Researcher: The target is an adhesin biosynthesis transcription regulatory family protein from Escherichia coli.

Target sequence: MVYNEIKTLPWDYYDRAGSMSHEHFMFLISLSAINSKKVIHALEGYFVHGLSRKEICMQYDISQGYLSISLRKIKKVNHAISNLVHFYIKASCKDVDNLT

Starting minibinder: ESALEKFLKKEKEAPIREKAIAEFKKEHPEAYEVFMKQQKIAEEGGEELSEEEDEIFIKMIEENPLVFALMLPEKLQKMFLKLMAQ

Modelled complex:
């Protein structure tokens, strides 16, 4: 099915625990204006290392509510960037259409 | 070399990039200023964006993705291209 090509793009599928590479995570952090080392380490624990929300809240001493807000910031940035990837795929198809 | 990589290199040519950014700044000055503030915070630290500013930043990515990609500093463009190549 056509959808298999979309599933290989890392940007579309990585909003779950342990789903991101460290490099992908650091890119999203660079776009988030999050600068608390504690919060960054907590988010890395979730996205890169697959720690549970409970483990993160206990280990980094942050509330479930604050963790949820921080996770949502990163997920929103990742989703917005994934739309850029999809737009780029469309532009490539348009370039092929312009060849005559 | 990927088509996105070719696009970013072509759009990095000063006249094309400058024109696109100048048009965006004229049409969406608040989003331009929020982008510049976000980049300064990312590089130097400081107070995080307000909730309103965060919404403006995300909206810029969603509605103006190519201008957003053109405005990224070279380091972040390289990281993005490297991640795309995986």
């Amino acid at each position: 099915m056509v959808y298999n090509e979309i599933k290989t793009l890392p940007w579309d599928y990585y909003d779950r625990a342990g789903s991101m590479s460290h490099e992908h995570f650091m890119f999203l952090i660079s776009l988030s204006a999050i600068n608390s080392k504690k919060v960054i380490h907590a988010l890395e624990g979730y996205f890169v290392h697959g720690l549970s929300r409970k483990e993160i809240c206990m280990q980094y001493d942050i509330s479930q509510g604050y963790l949820s807000i921080s996770l949502r910031k990163i997920k929103k940035v990742n989703h917005a960037i994934s739309n850029l990837v999809h737009f780029y795929i469309k532009a490539s198809c348009k370039d092929v259409d312009n060849l005559t | 070399e990927s088509a996105l990589e070719k696009f970013l290199k072509k759009e990095k040519e000063a006249p094309i990039r400058e024109k696109a950014i100048a048009e965006f700044k004229k049409e969406h000055p608040e989003a331009y200023e929020v982008f510049m503030k976000q980049q300064k915070i990312a590089e130097e630290g400081g107070e995080e964006l307000s909730e309103e500013e965060d919404e403006i930043f995300i909206k810029m990515i969603e509605e103006n993705p190519l201008v957003f990609a053109l405005m990224l500093p070279e380091k972040l463009q390289k990281m993005f291209l490297k991640l795309m190549a995986q």

Modeller: Every structure and effect on binding here comes from computational prediction, not from measurement.

Researcher: Round 1 makes L49D/F68Y/L76I in a binder loop, helix 5 and helix 6. What happens?

Modeller: Predicted affinity falls, so the starting design remains the running best. Binder residue 49 leaves target A33 to hydrogen-bond with the backbone of N35 and S36. Binder Y68 trades packing against target L31 and I81 for V77, A80 and a hydrogen bond to the L31 backbone, while residue 76 moves from target F27 and S30 to L31. The whole binder shifts, and no single change can be blamed.

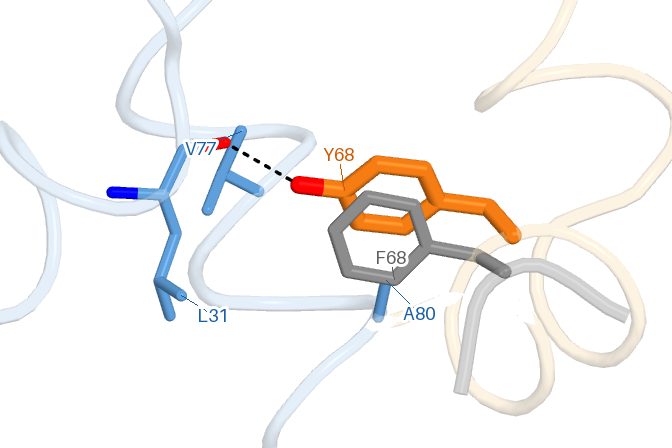
F68Y near target L31, V77 and A80, with the old binder overlaid on the new pose, the old side chain gray, the new orange and target residues blue. The close-ups each come from a single predicted structure, whose polar contacts are dashed; the text counts only contacts that most of the models share.

Researcher: What about F68M alone in round 2?

Modeller: Predicted binding is essentially unchanged, and F68 stays. The binder's phenylalanine rests against target L31 and I81, whereas methionine only grazes L31. Elsewhere, binder E62 gains a backbone hydrogen bond to target N83 and binder E48 loses its salt bridge to target K73, so gains and losses may cancel.

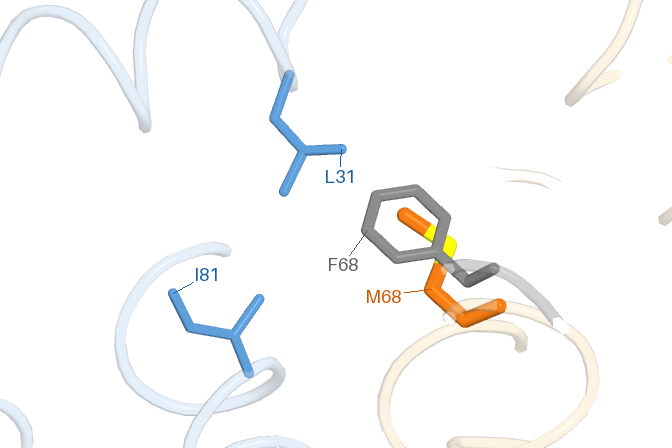
F68M beside target L31 and I81.

Researcher: Round 3 combines A3L/I41Q/L83T, in helices 1, 3 and 6.

Modeller: That set is expected to reduce affinity and is dropped. Binder L83 lies against target W11, E23, H24 and F27, but the smaller threonine reaches only H24. That loss is a plausible cause, though binder residue 3 also moves from target Y88 and S92 to V96 and L99, and binder Q41 adds target N35 alongside A33.

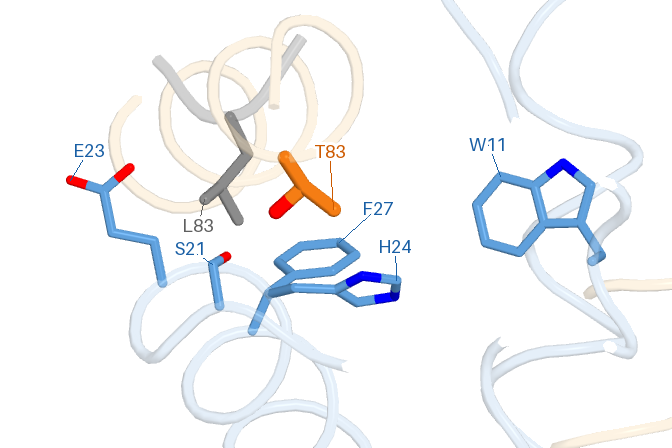
L83T among target W11, S21, E23, H24 and F27.

Researcher: How does Q38R, in helix 3, fare in round 4?

Modeller: Predicted affinity rises, and R38 joins the running best. Glutamine hydrogen-bonds to the backbone of target S30 and L31; arginine keeps the bond and packing at L31 without adding a partner. The contacts don't explain the gain, although arginine's long, positively charged side chain generally suits backbone carbonyls.

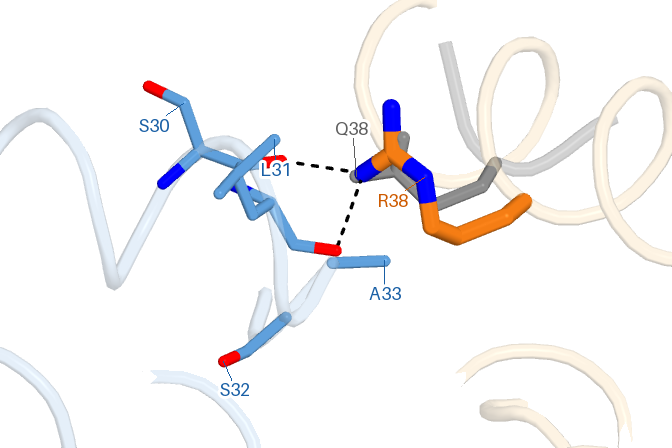
Q38R beside target S30, L31, S32 and A33.

Researcher: And R38L at the same position in round 5?

Modeller: Predicted binding is reduced, so arginine stays. Leucine still touches target L31, but its side chain cannot hydrogen-bond to the backbone there. This suggests that the position benefits from a donor as well as bulk.

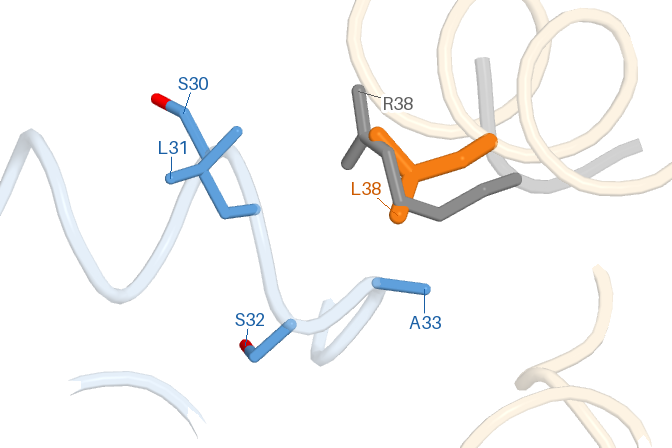
R38L beside target S30, L31, S32 and A33.

Researcher: Round 6 puts A42P into helix 3.

Modeller: Predicted affinity falls sharply, and A42 is retained. The alanine sits against target A33, while the proline variant cannot be placed reliably on the target. Proline lacks the backbone hydrogen that helices use for bonding, so it may distort the helix carrying binder R38 and I41.

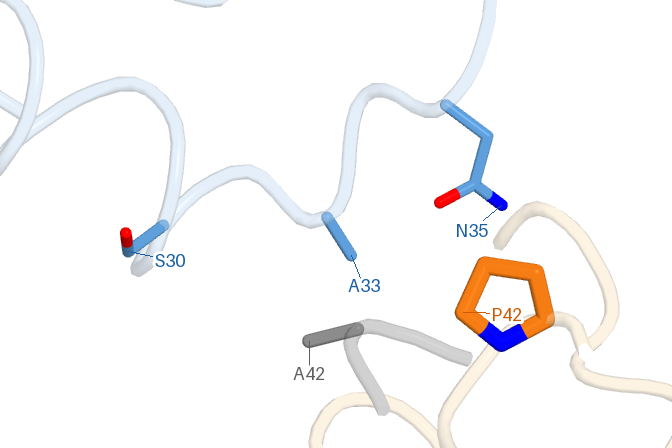
A42P overlaid on the earlier design's pose, near target S30, A33 and N35.

Researcher: What does P65E, in helix 5, do in round 7?

Modeller: It is expected to reduce affinity and is not kept. Proline nestles against target L84, which glutamate hardly reaches, perhaps because a charge is a poor partner for leucine. Binder D54 gains a salt bridge to target K73, but binder K82 loses its bridge to target E23.

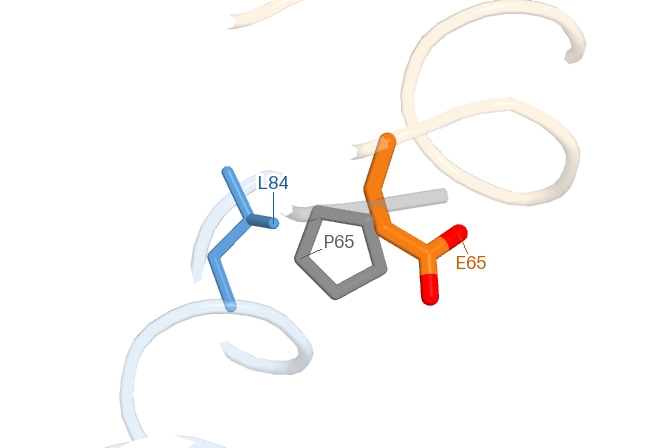
P65E next to target L84.

Researcher: Round 8 tries A69F, also in helix 5.

Modeller: Predicted binding is improved, making this the running best. Alanine has no lasting contact with the target, whereas phenylalanine reaches target Y88. The larger ring probably covers nonpolar surface that a methyl group leaves open.

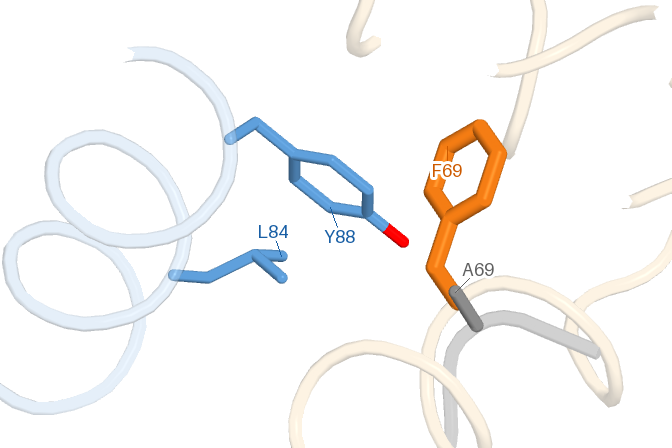
A69F with target L84 and Y88.

Researcher: Round 9 brings K10D/E62L/P65T, in a loop and helices 4 and 5. What follows?

Modeller: Together they are expected to enhance affinity, and all are carried forward. Binder residue 10 has no stable target contact either way. Binder L62 keeps the packing against target A80, which should suit a nonpolar side chain, and adds a backbone hydrogen bond to N83. Binder residue 65 exchanges target F87 for N83 while holding L84, and binder S2 and L81 now meet target Y88. The credit cannot be divided among the changes.

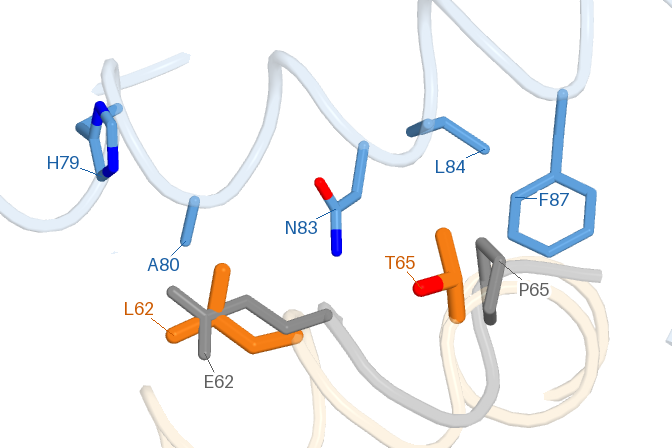
P65T and E62L with target H79, A80, N83, L84 and F87.

Researcher: And E11M, in helix 2, for round 10?

Modeller: Predicted affinity holds about level, so E11 remains. Neither side chain consistently touches the target, which may explain the indifference. Elsewhere, binder R38 gains packing against target L31, and binder Q86 loses a hydrogen bond to target E23.

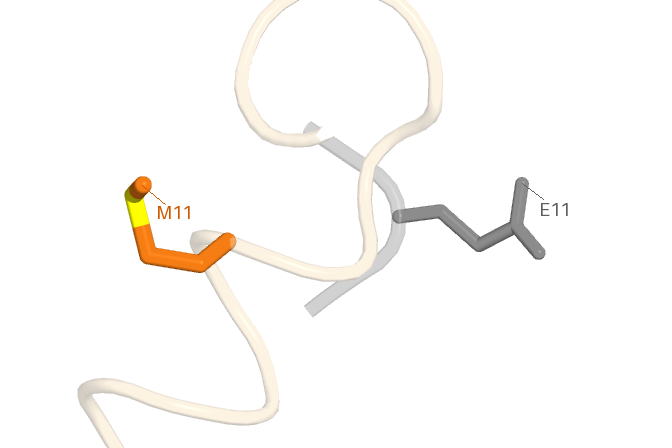
E11M, with the old binder overlaid on the new pose and no target residue near enough to draw.

Researcher: Round 11 makes A42E/D54E/T65P across helices 3, 4 and 5.

Modeller: Predicted binding is about the same, and the running best stands. Binder A42 only brushes target S30 and A33, while E42 settles against S30. Either acid at binder position 54 just skims target K73. Restoring proline at 65 keeps target L84 but loses N83. Threonine may therefore be dispensable, though the accompanying changes could mask a cost.

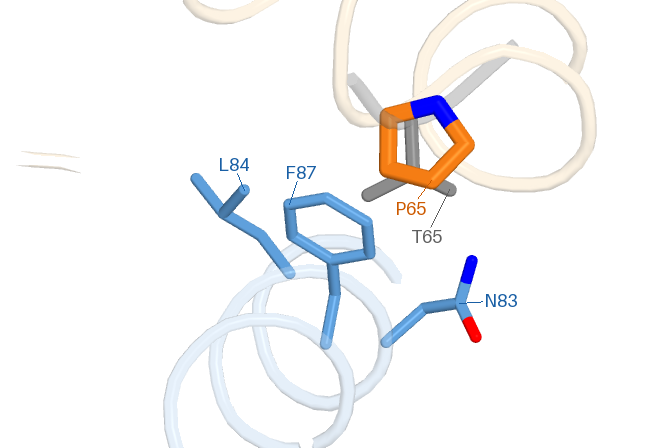
T65P near target N83, L84 and F87.

Researcher: What comes of I41T/L62H/L76I, in helices 3, 4 and 6, in round 12?

Modeller: Predicted affinity falls, and none is adopted. Binder T41 keeps target A33 and adds a backbone hydrogen bond to N35. Binder H62 preserves the contacts with target A80 and N83, and binder I76 touches target F27 as well as S30. These contacts don't account for the decline. L76I also appears in round 1, but there too it has company.

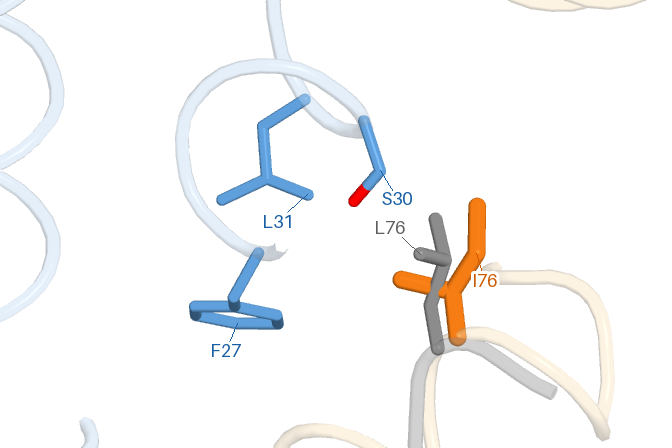
L76I beside target F27, S30 and L31.

Researcher: Round 13 combines changes we have seen before, E11M/D54E/F68M.

Modeller: Predicted binding is greatly reduced, so the set is discarded. Binder M11 stays off the interface, and binder E54 turns a faint contact with target K73 into a salt bridge. However, binder residue 68 loses target L31 and I81, while binder I58 and M84 lose target A80 and W11, respectively. Lost nonpolar packing may outweigh the new bridge. Yet F68M alone is neutral in the starting design, so the penalty seems to depend on the combination or the changed background.

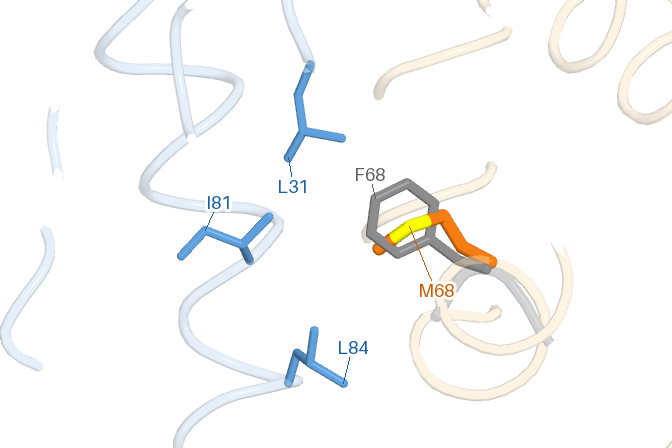
F68M with target L31, I81 and L84.

Researcher: How about F80K, in helix 6, in round 14?

Modeller: Predicted affinity drops steeply, and F80 stays. Phenylalanine sits among target F27, L84, V85 and Y88, while the lysine variant has no dependable binding arrangement. Putting a charge in that hydrophobic patch is probably costly.

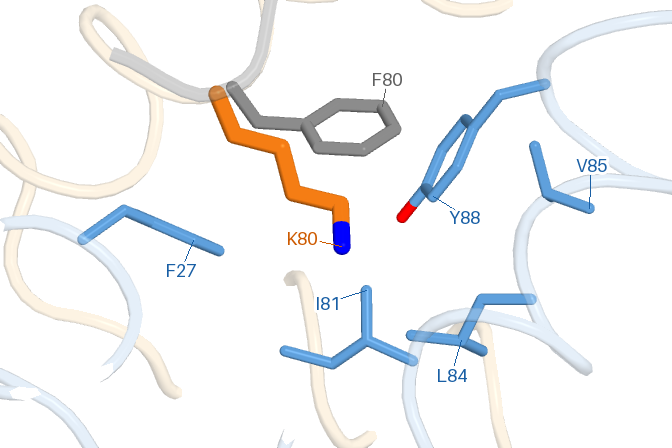
F80K among target F27, I81, L84, V85 and Y88.

Researcher: And F80W in round 15?

Modeller: This too is expected to reduce affinity greatly and is set aside. Tryptophan retains target F27, L84 and Y88 but loses V85, while binder T65 gains a hydrogen bond to target N83. Taken with lysine, this suggests that the site needs phenylalanine's size and shape as well as its nonpolar character.

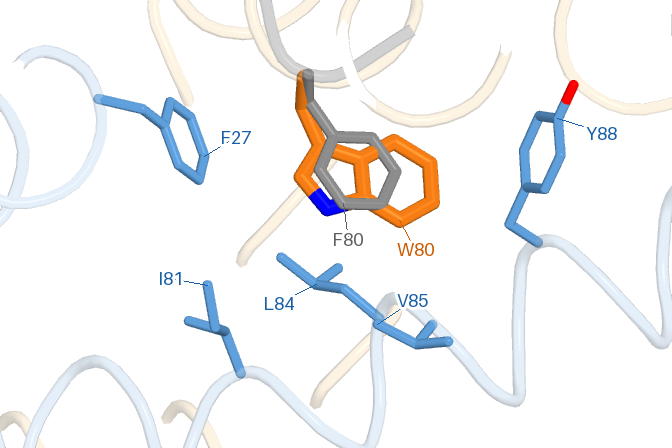
F80W among target F27, I81, L84, V85 and Y88.

Researcher: Round 16 introduces S2W/I61Y/L83Y, in the opening loop and helices 4 and 6.

Modeller: A large fall in predicted affinity leaves the running best in place. Beforehand, binder S2 touches target Y88, binder I61 meets target A80 and I81, and binder L83 fits against target W11, E23, H24 and F27. Afterward, no trustworthy complex emerges. The bulky rings may crowd the interface, but their effects cannot be separated.

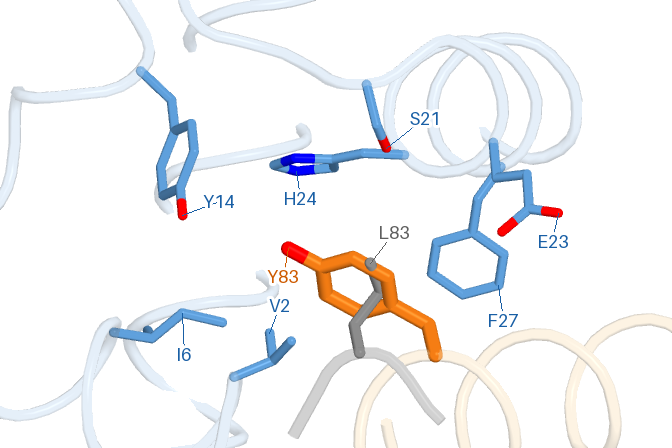
L83Y with target V2, I6, Y14, S21, E23, H24 and F27.

Researcher: What does round 17 give with A3L/G45A/I61V, in helix 1, a loop and helix 4?

Modeller: Predicted binding is much reduced, and the changes are not kept. Binder residue 3 still meets target A91, and residue 45 still grazes target N35. The shorter binder V61 holds target A80 but loses I81. Binder F68 also loses target I81, and binder M84 swaps target W11 for K7. Uncovering I81 may be the cost, though I61V is not isolated.

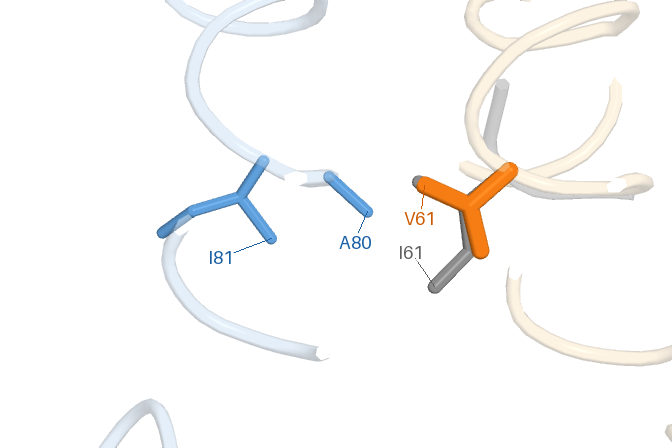
I61V beside target A80 and I81.

Researcher: Which design comes out best overall?

Modeller: The one from round 9, carrying K10D/Q38R/E62L/P65T/A69F. Its predicted binding is far better than the starting design's, and its interface is modelled with confidence.

Final sequence: ESALEKFLKDEKEAPIREKAIAEFKKEHPEAYEVFMKRQKIAEEGGEELSEEEDEIFIKMILENTLVFFLMLPEKLQKMFLKLMAQ

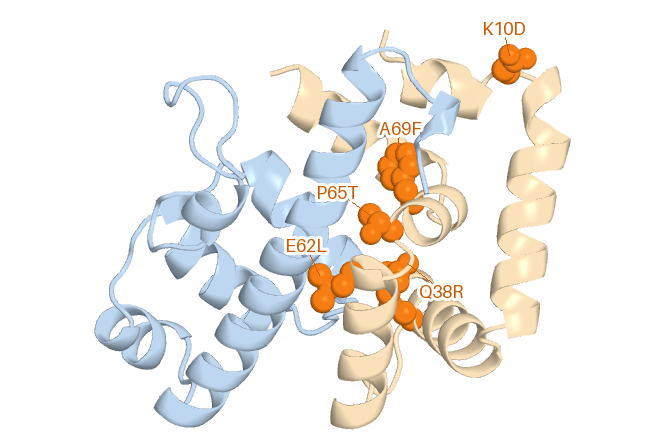
The final complex, with the target pale blue, the binder pale orange and side chains that differ from the start as orange spheres.

Researcher: So what does this target want from a binder?

Modeller: The predictions favor a closely fitted hydrophobic face. The clearest case is phenylalanine at binder position 80, against target F27, L84, V85 and Y88. Another phenylalanine at binder position 69 extends the coverage near target L84 and Y88. Binder I61 and F68 cover target I81, and binder L83 sits by target W11 and F27, although the case for keeping these comes from combined changes.

Among polar contacts, the predictions favor arginine at binder position 38, donating to the target backbone around L31. The best design also keeps salt bridges from binder E48 and K82 to target K73 and E23, respectively. Binder L62 and T65, along target A80, N83 and L84, are favored as part of a group.

The predictions disfavor lysine or tryptophan at binder position 80, proline at 42, leucine at 38 and glutamate at 65, along with the tested combinations that shrink or enlarge 61 or 83. In these models, a new hydrogen bond or salt bridge does not reliably make up for lost nonpolar packing.